Scientist: What surface does this minibinder cover on the phosphopantetheine binding protein from Rhodobacterales?

The target sequence is MTDYSAQIIEAICEIDETRSPGSLGPQTRFEADLGFDSGSFIELFLILEETVEGFTLGSARLAPEDFSTIQALSDFIVRRMIELRVAA

The starting binder is RKKKRKRRRRLSKSERRELFFTALQALSQFREALEAGGDEEDLEEFEEYAREIIEDHREQVDDDDDDDDVENAFDIIEDRFEKYREMYRRR

Structure prediction before any mutation:
Amino acid sequence: MTDYSAQIIEAICEIDETRSPGSLGPQTRFEADLGFDSGSFIELFLILEETVEGFTLGSARLAPEDFSTIQALSDFIVRRMIELRVAA
Amino acid sequence: RKKKRKRRRRLSKSERRELFFTALQALSQFREALEAGGDEEDLEEFEEYAREIIEDHREQVDDDDDDDDVENAFDIIEDRFEKYREMYRRR
């Protein structure tokens, strides 16, 4: 139901100004398509923690597949928000 | 004869990414503790824990890598940590 792709796309465009929002979609791969390195992922999560209300990475398990594509990361954030609601 | 164990300090790209995420998670946990509103002693323990993890991981990466992206990523993490510390001190 809730989808965080828009926030992820905005964060990507902050990190890489050469990207337009219309060029990004749920199947876009962070490494293979966008060339993200470790620093890019750090910036991405920091931006998302500030822009997605209530989201924190905390001690959540983060597997490589969770940040493979924009949709995968959106799905991870959905699951994390559920965890945060239950723990609260 | 000199045997240097350089290989232990040489990190793969994947290993560096794991160190970055661990440092990021320590920062995130510190933010969670601040938002939970613990007493001053508890928050100081979380702060020390997070700072030690971030510093240790930065040392491992810096010691093995001259990449500017690595240093920039840790500078971002440390800047955010200082912002959270300032928020705590102003409470």

Colleague: It covers a hydrophobic patch around target I42, F45 and L46, bordered by acidic residues and a loop containing L57 and G58. Binder helix 1 lays F20, F21 and L24 on the patch, while its Q25 and S28 hydrogen-bond to the loop backbone. Helix 3 sits alongside. All structures and outcomes here come from a prediction model, and real binding may differ.

Scientist: What happens with the binder mutations Q25->N, D69->Y, I76->V and R80->Y?

Colleague: The mutant badly underperforms in silico, with no reliable placement. The shorter asparagine may miss the backbone of target G58 and A60, and tyrosine cannot keep binder R80's salt bridge to target E50, but neither mutation is isolated.

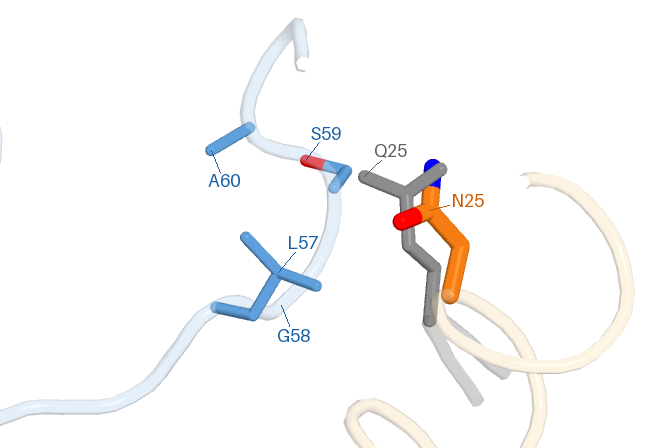
Binder Q25->N beside target L57 to A60, with the old side chain gray, the new one orange and target residues blue. Each close-up shows one of several predicted models, with close polar atoms joined by dashes; only those that persist from model to model count as bonds in the text.

Scientist: And L27->Y alone?

Colleague: Predicted affinity is lower. Leucine on helix 1 only grazes target L46, whereas tyrosine rests against it, so the contacts don't explain the loss.

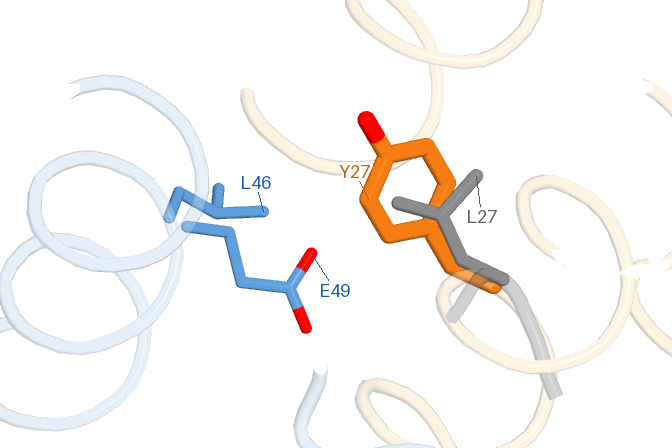
Binder L27->Y with target L46 and E49.

Scientist: How about R31->F with D69->Y?

Colleague: The calculation disfavors the pair. Phenylalanine gives up arginine's salt bridge and backbone hydrogen bond to target E49. Tyrosine removes a negative charge near target D37 and meets G39 and E43, but binder F21, L24 and S28 each lose some packing. Those losses plausibly outweigh the new contacts.

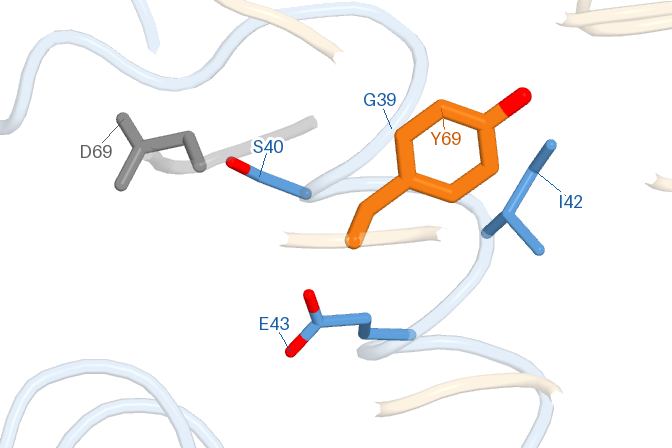
Binder D69->Y near target G39 and E43, with the old binder laid onto the new pose.

Scientist: What do E32->D and A73->I do?

Colleague: They bring a predicted loss and an uncertain pose. Binder E32 reaches target T56 and the target's own R80, and aspartate may fall short. Binder A73 skims target G39 and I42, where isoleucine might not fit.

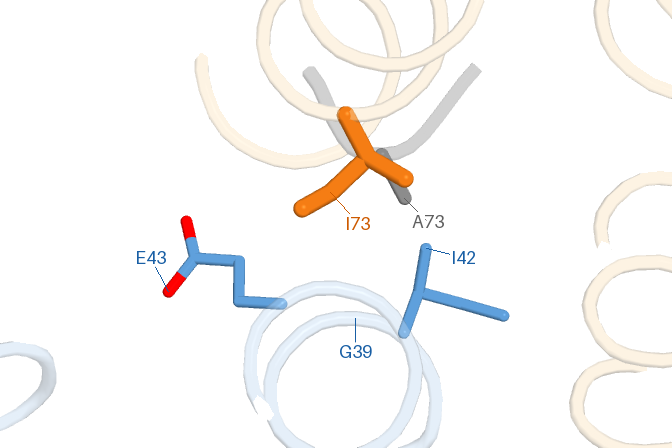
Binder A73->I with target G39, I42 and E43.

Scientist: What about S12->N, D69->V, I76->L and I77->L?

Colleague: The modelled interaction gets stronger, and this becomes the parent sequence. Valine packs against target D37 where aspartate places a like charge, so relieved repulsion is a plausible contributor. The leucines keep the contacts with target E43 and I42, and loop position 12 has no steady partner. Binder R80 adds a hydrogen bond to the backbone of target L46, and binder K83 a salt bridge to target E50. No single mutation can take the credit.

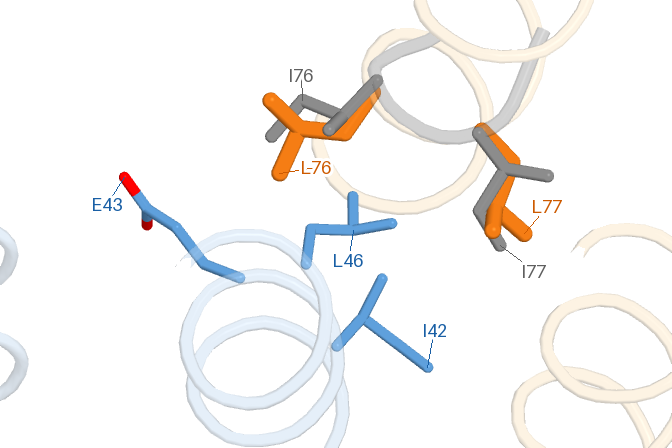
Binder I76->L and I77->L with target I42, E43 and L46.

Scientist: From that parent, what of L24->F and R80->T?

Colleague: This mutant underperforms in silico. Phenylalanine keeps leucine's partners and adds target E49, and binder L76 reaches target L46. Threonine, however, loses the salt bridge to target E50 and the hydrogen bond to the backbone of L46, which may be the greater cost.

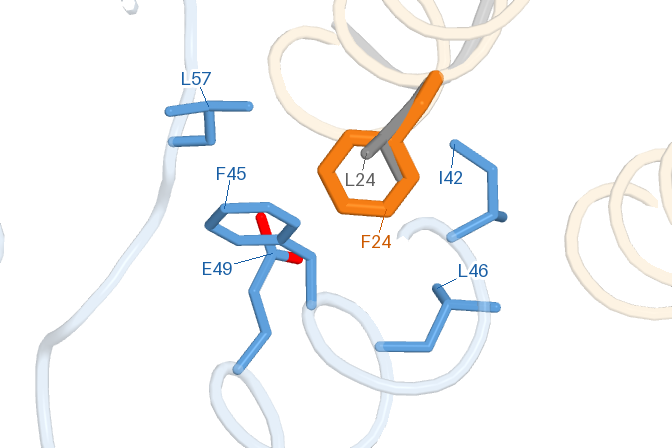
Binder L24->F among target I42, F45, L46, E49 and L57.

Scientist: And R17->Y with Q25->V?

Colleague: That is a predicted loss. Tyrosine trades the salt bridge to target E31 for a hydrogen bond and broader packing, including S38 and F41. Valine cannot make glutamine's hydrogen bonds to the target loop. The extra packing apparently fails to compensate.

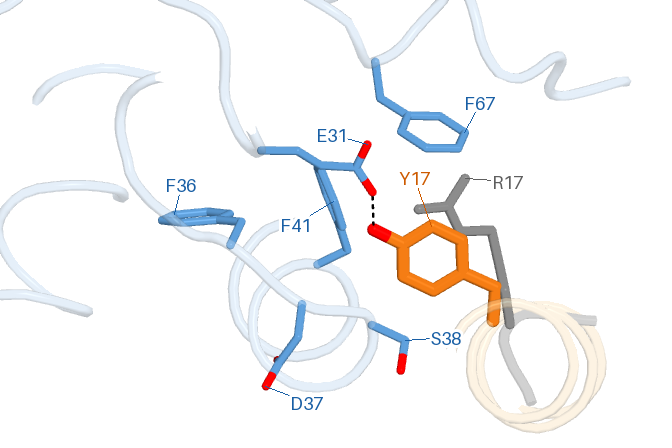
Binder R17->Y with target E31, S38, F41 and F67.

Scientist: How do F20->D, E35->T, L76->F and Y84->F fare?

Colleague: The calculation strongly disfavors them and finds no dependable pose. Aspartate would put a charge where binder F20 covers target S38 and I42, a likely penalty. Phenylalanine at 76 might crowd target E43, while positions 35 and 84 are peripheral in the parent.

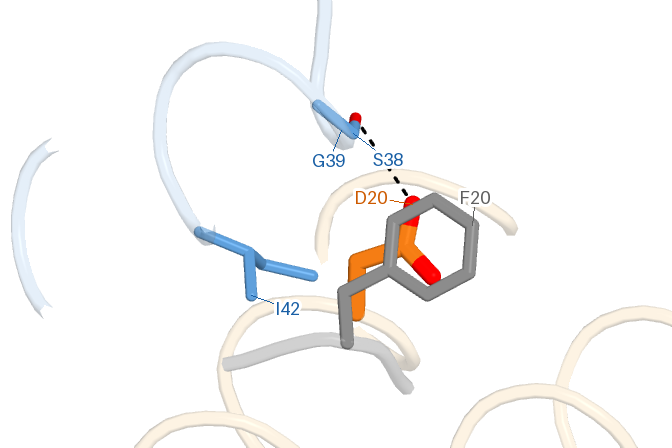
Binder F20->D with target S38, G39 and I42.

Scientist: What about R17->N, F20->T, Q25->W and E35->T?

Colleague: Predicted affinity is much lower, and the placement is unresolved. The salt bridge to target E31, the hydrophobic cover on I42 and the hydrogen bonds to the loop are all at risk, so helix 1 may lose several anchors together.

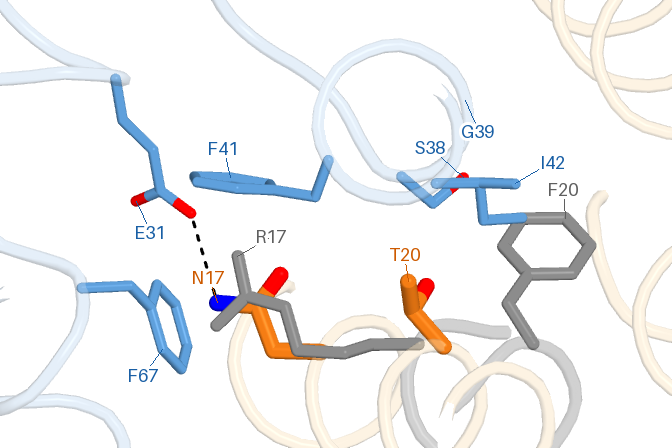
Binder R17->N and F20->T with target E31, S38, I42 and F67.

Scientist: How does K13->Q with Q25->P fare?

Colleague: The modelled interaction gets far weaker, with no trustworthy pose. Binder K13 only brushes target E31. Proline is the likelier cause, since it removes glutamine's hydrogen bonds to the target loop and tends to disrupt helices, though neither mutation appears alone.

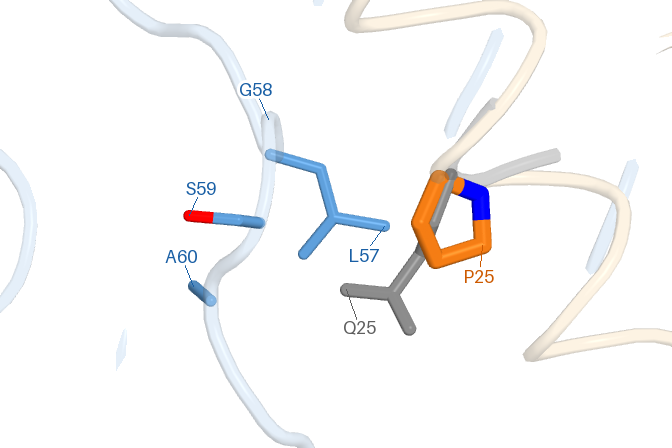
Binder Q25->P beside target L57 to A60.

Scientist: And R85->Q by itself?

Colleague: It outperforms the parent sequence in silico and is carried forward. Neither residue at this helix 3 position steadily touches the target, so the contacts leave the gain unexplained.

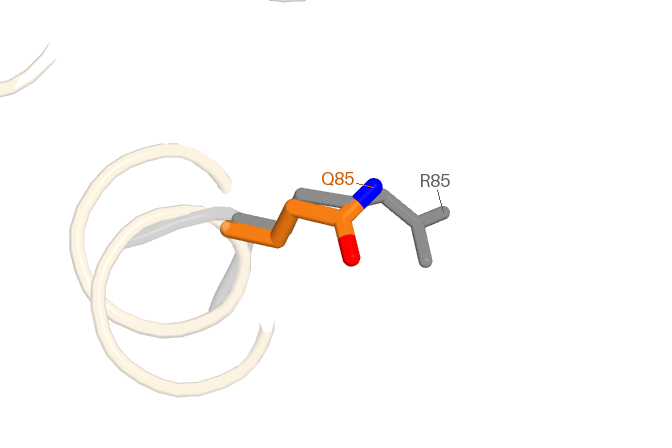
Binder R85->Q, with no target residue close enough to draw.

Scientist: What do Q25->R, R31->K, L76->V and L77->M give?

Colleague: Predicted affinity is lower. Arginine lies along the target loop without glutamine's hydrogen bonds. Lysine keeps the backbone bond to target E49 but loses the packing. Valine shifts from target E43 to L46, and methionine stays on I42. A new hydrogen bond from binder N72 to target E43 seems insufficient to compensate.

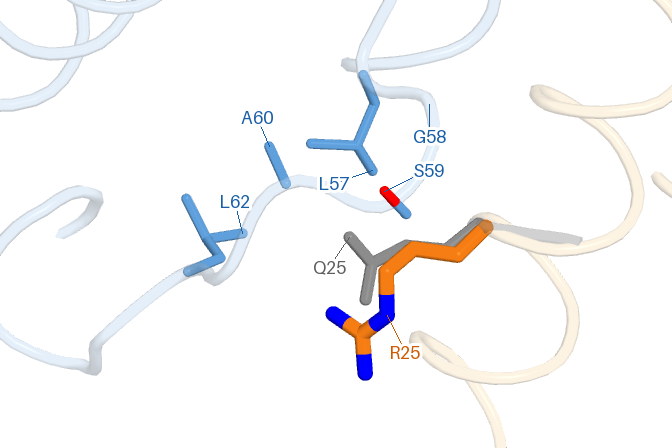
Binder Q25->R with target L57 to A60 and L62.

Scientist: How about F20->I and L76->I?

Colleague: The calculation favors this mutant, which becomes the parent sequence. Binder I20 keeps the contacts with target S38 and I42. Restoring isoleucine at 76 extends its packing from target E43 to G39 and I42, although binder R80 loses packing against target E50. A snugger fit around target I42 may be the reason, but the two mutations aren't separated.

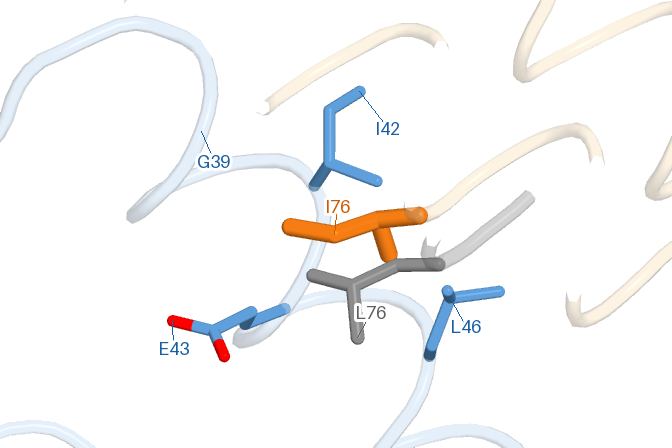
Binder L76->I with target G39, I42, E43 and L46.

Scientist: And R9->K with H57->N?

Colleague: Predicted affinity is essentially unchanged, so the parent sequence stays. These positions, in a loop and helix 2, have no steady target contact before or after.

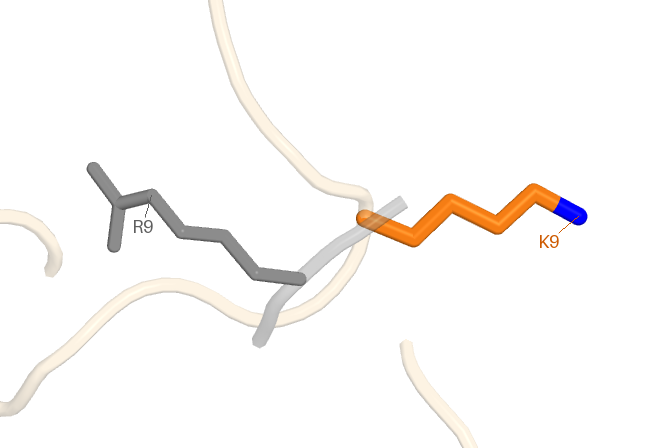
Binder R9->K, with the old binder laid onto the new pose and no target residue near enough to draw.

Scientist: What about F21->Y, S28->F, E32->I and L77->R?

Colleague: The predicted loss is large, and no pose is convincing. Positions 28 and 32 give up side chains that hydrogen-bond to target E49 and the loop. Tyrosine adds a hydroxyl near target F41, L62 and F67, and arginine a charge near I42. Any of these could contribute.

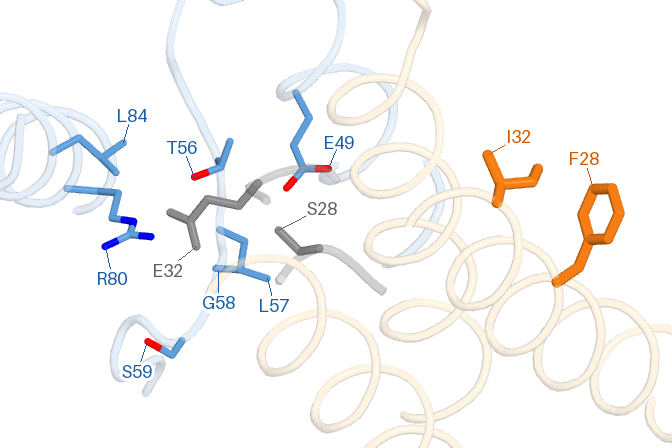
Binder S28->F and E32->I near target E49, T56, L57 and R80, with the mutant laid onto the earlier pose.

Scientist: And S28->H alone?

Colleague: It underperforms severely in silico, without a reliable pose. Serine hydrogen-bonds to target E49 and the backbone of L57 and G58. Histidine is probably too bulky for that space, as phenylalanine may be.

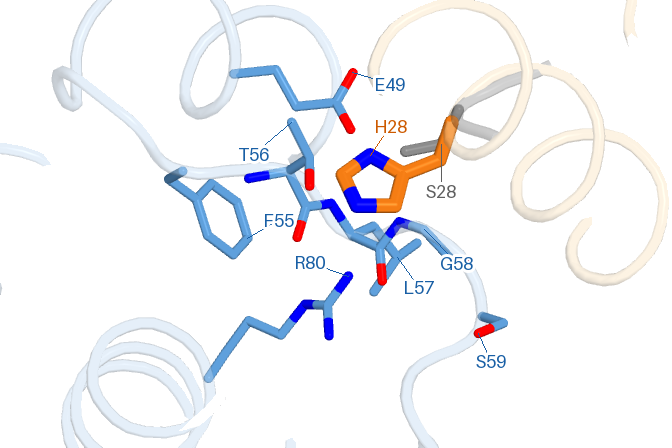
Binder S28->H near target E49, L57 and G58, with the mutant laid onto the earlier pose.

Scientist: Which design comes out best overall?

Colleague: The one carrying S12->N, F20->I, D69->V, I77->L and R85->Q, which far outperforms the start in silico and has a confidently predicted interface.

Its sequence is RKKKRKRRRRLNKSERRELIFTALQALSQFREALEAGGDEEDLEEFEEYAREIIEDHREQVDDDDDDDVVENAFDILEDRFEKYQEMYRRR

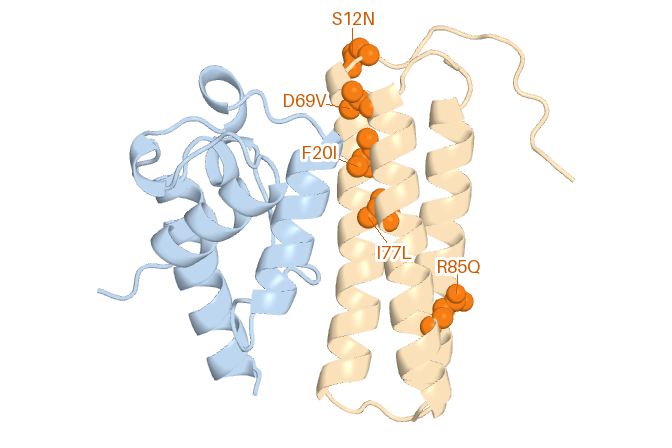
The final complex, with the target pale blue, the binder pale orange and side chains that differ from the start as orange spheres.

Scientist: So what does this target want from a binder?

Colleague: The predictions favor hydrophobic side chains at binder I20, F21, L24, I76 and L77, covering the patch around target I42, and a small, uncharged V69 beside target D37. At the rim, they favor binder R17, R31 and R80 paired with target E31, E49 and E50, and binder E32 reaching target T56 and R80. Binder Q25 and a small S28 supply hydrogen bonds to the loop backbone. The predictions disfavor bulk at 28 and tyrosine at 27. Judging from combined mutations, they also disfavor charges on the hydrophobic patch, proline in helix 1, and trading polar anchors for extra packing.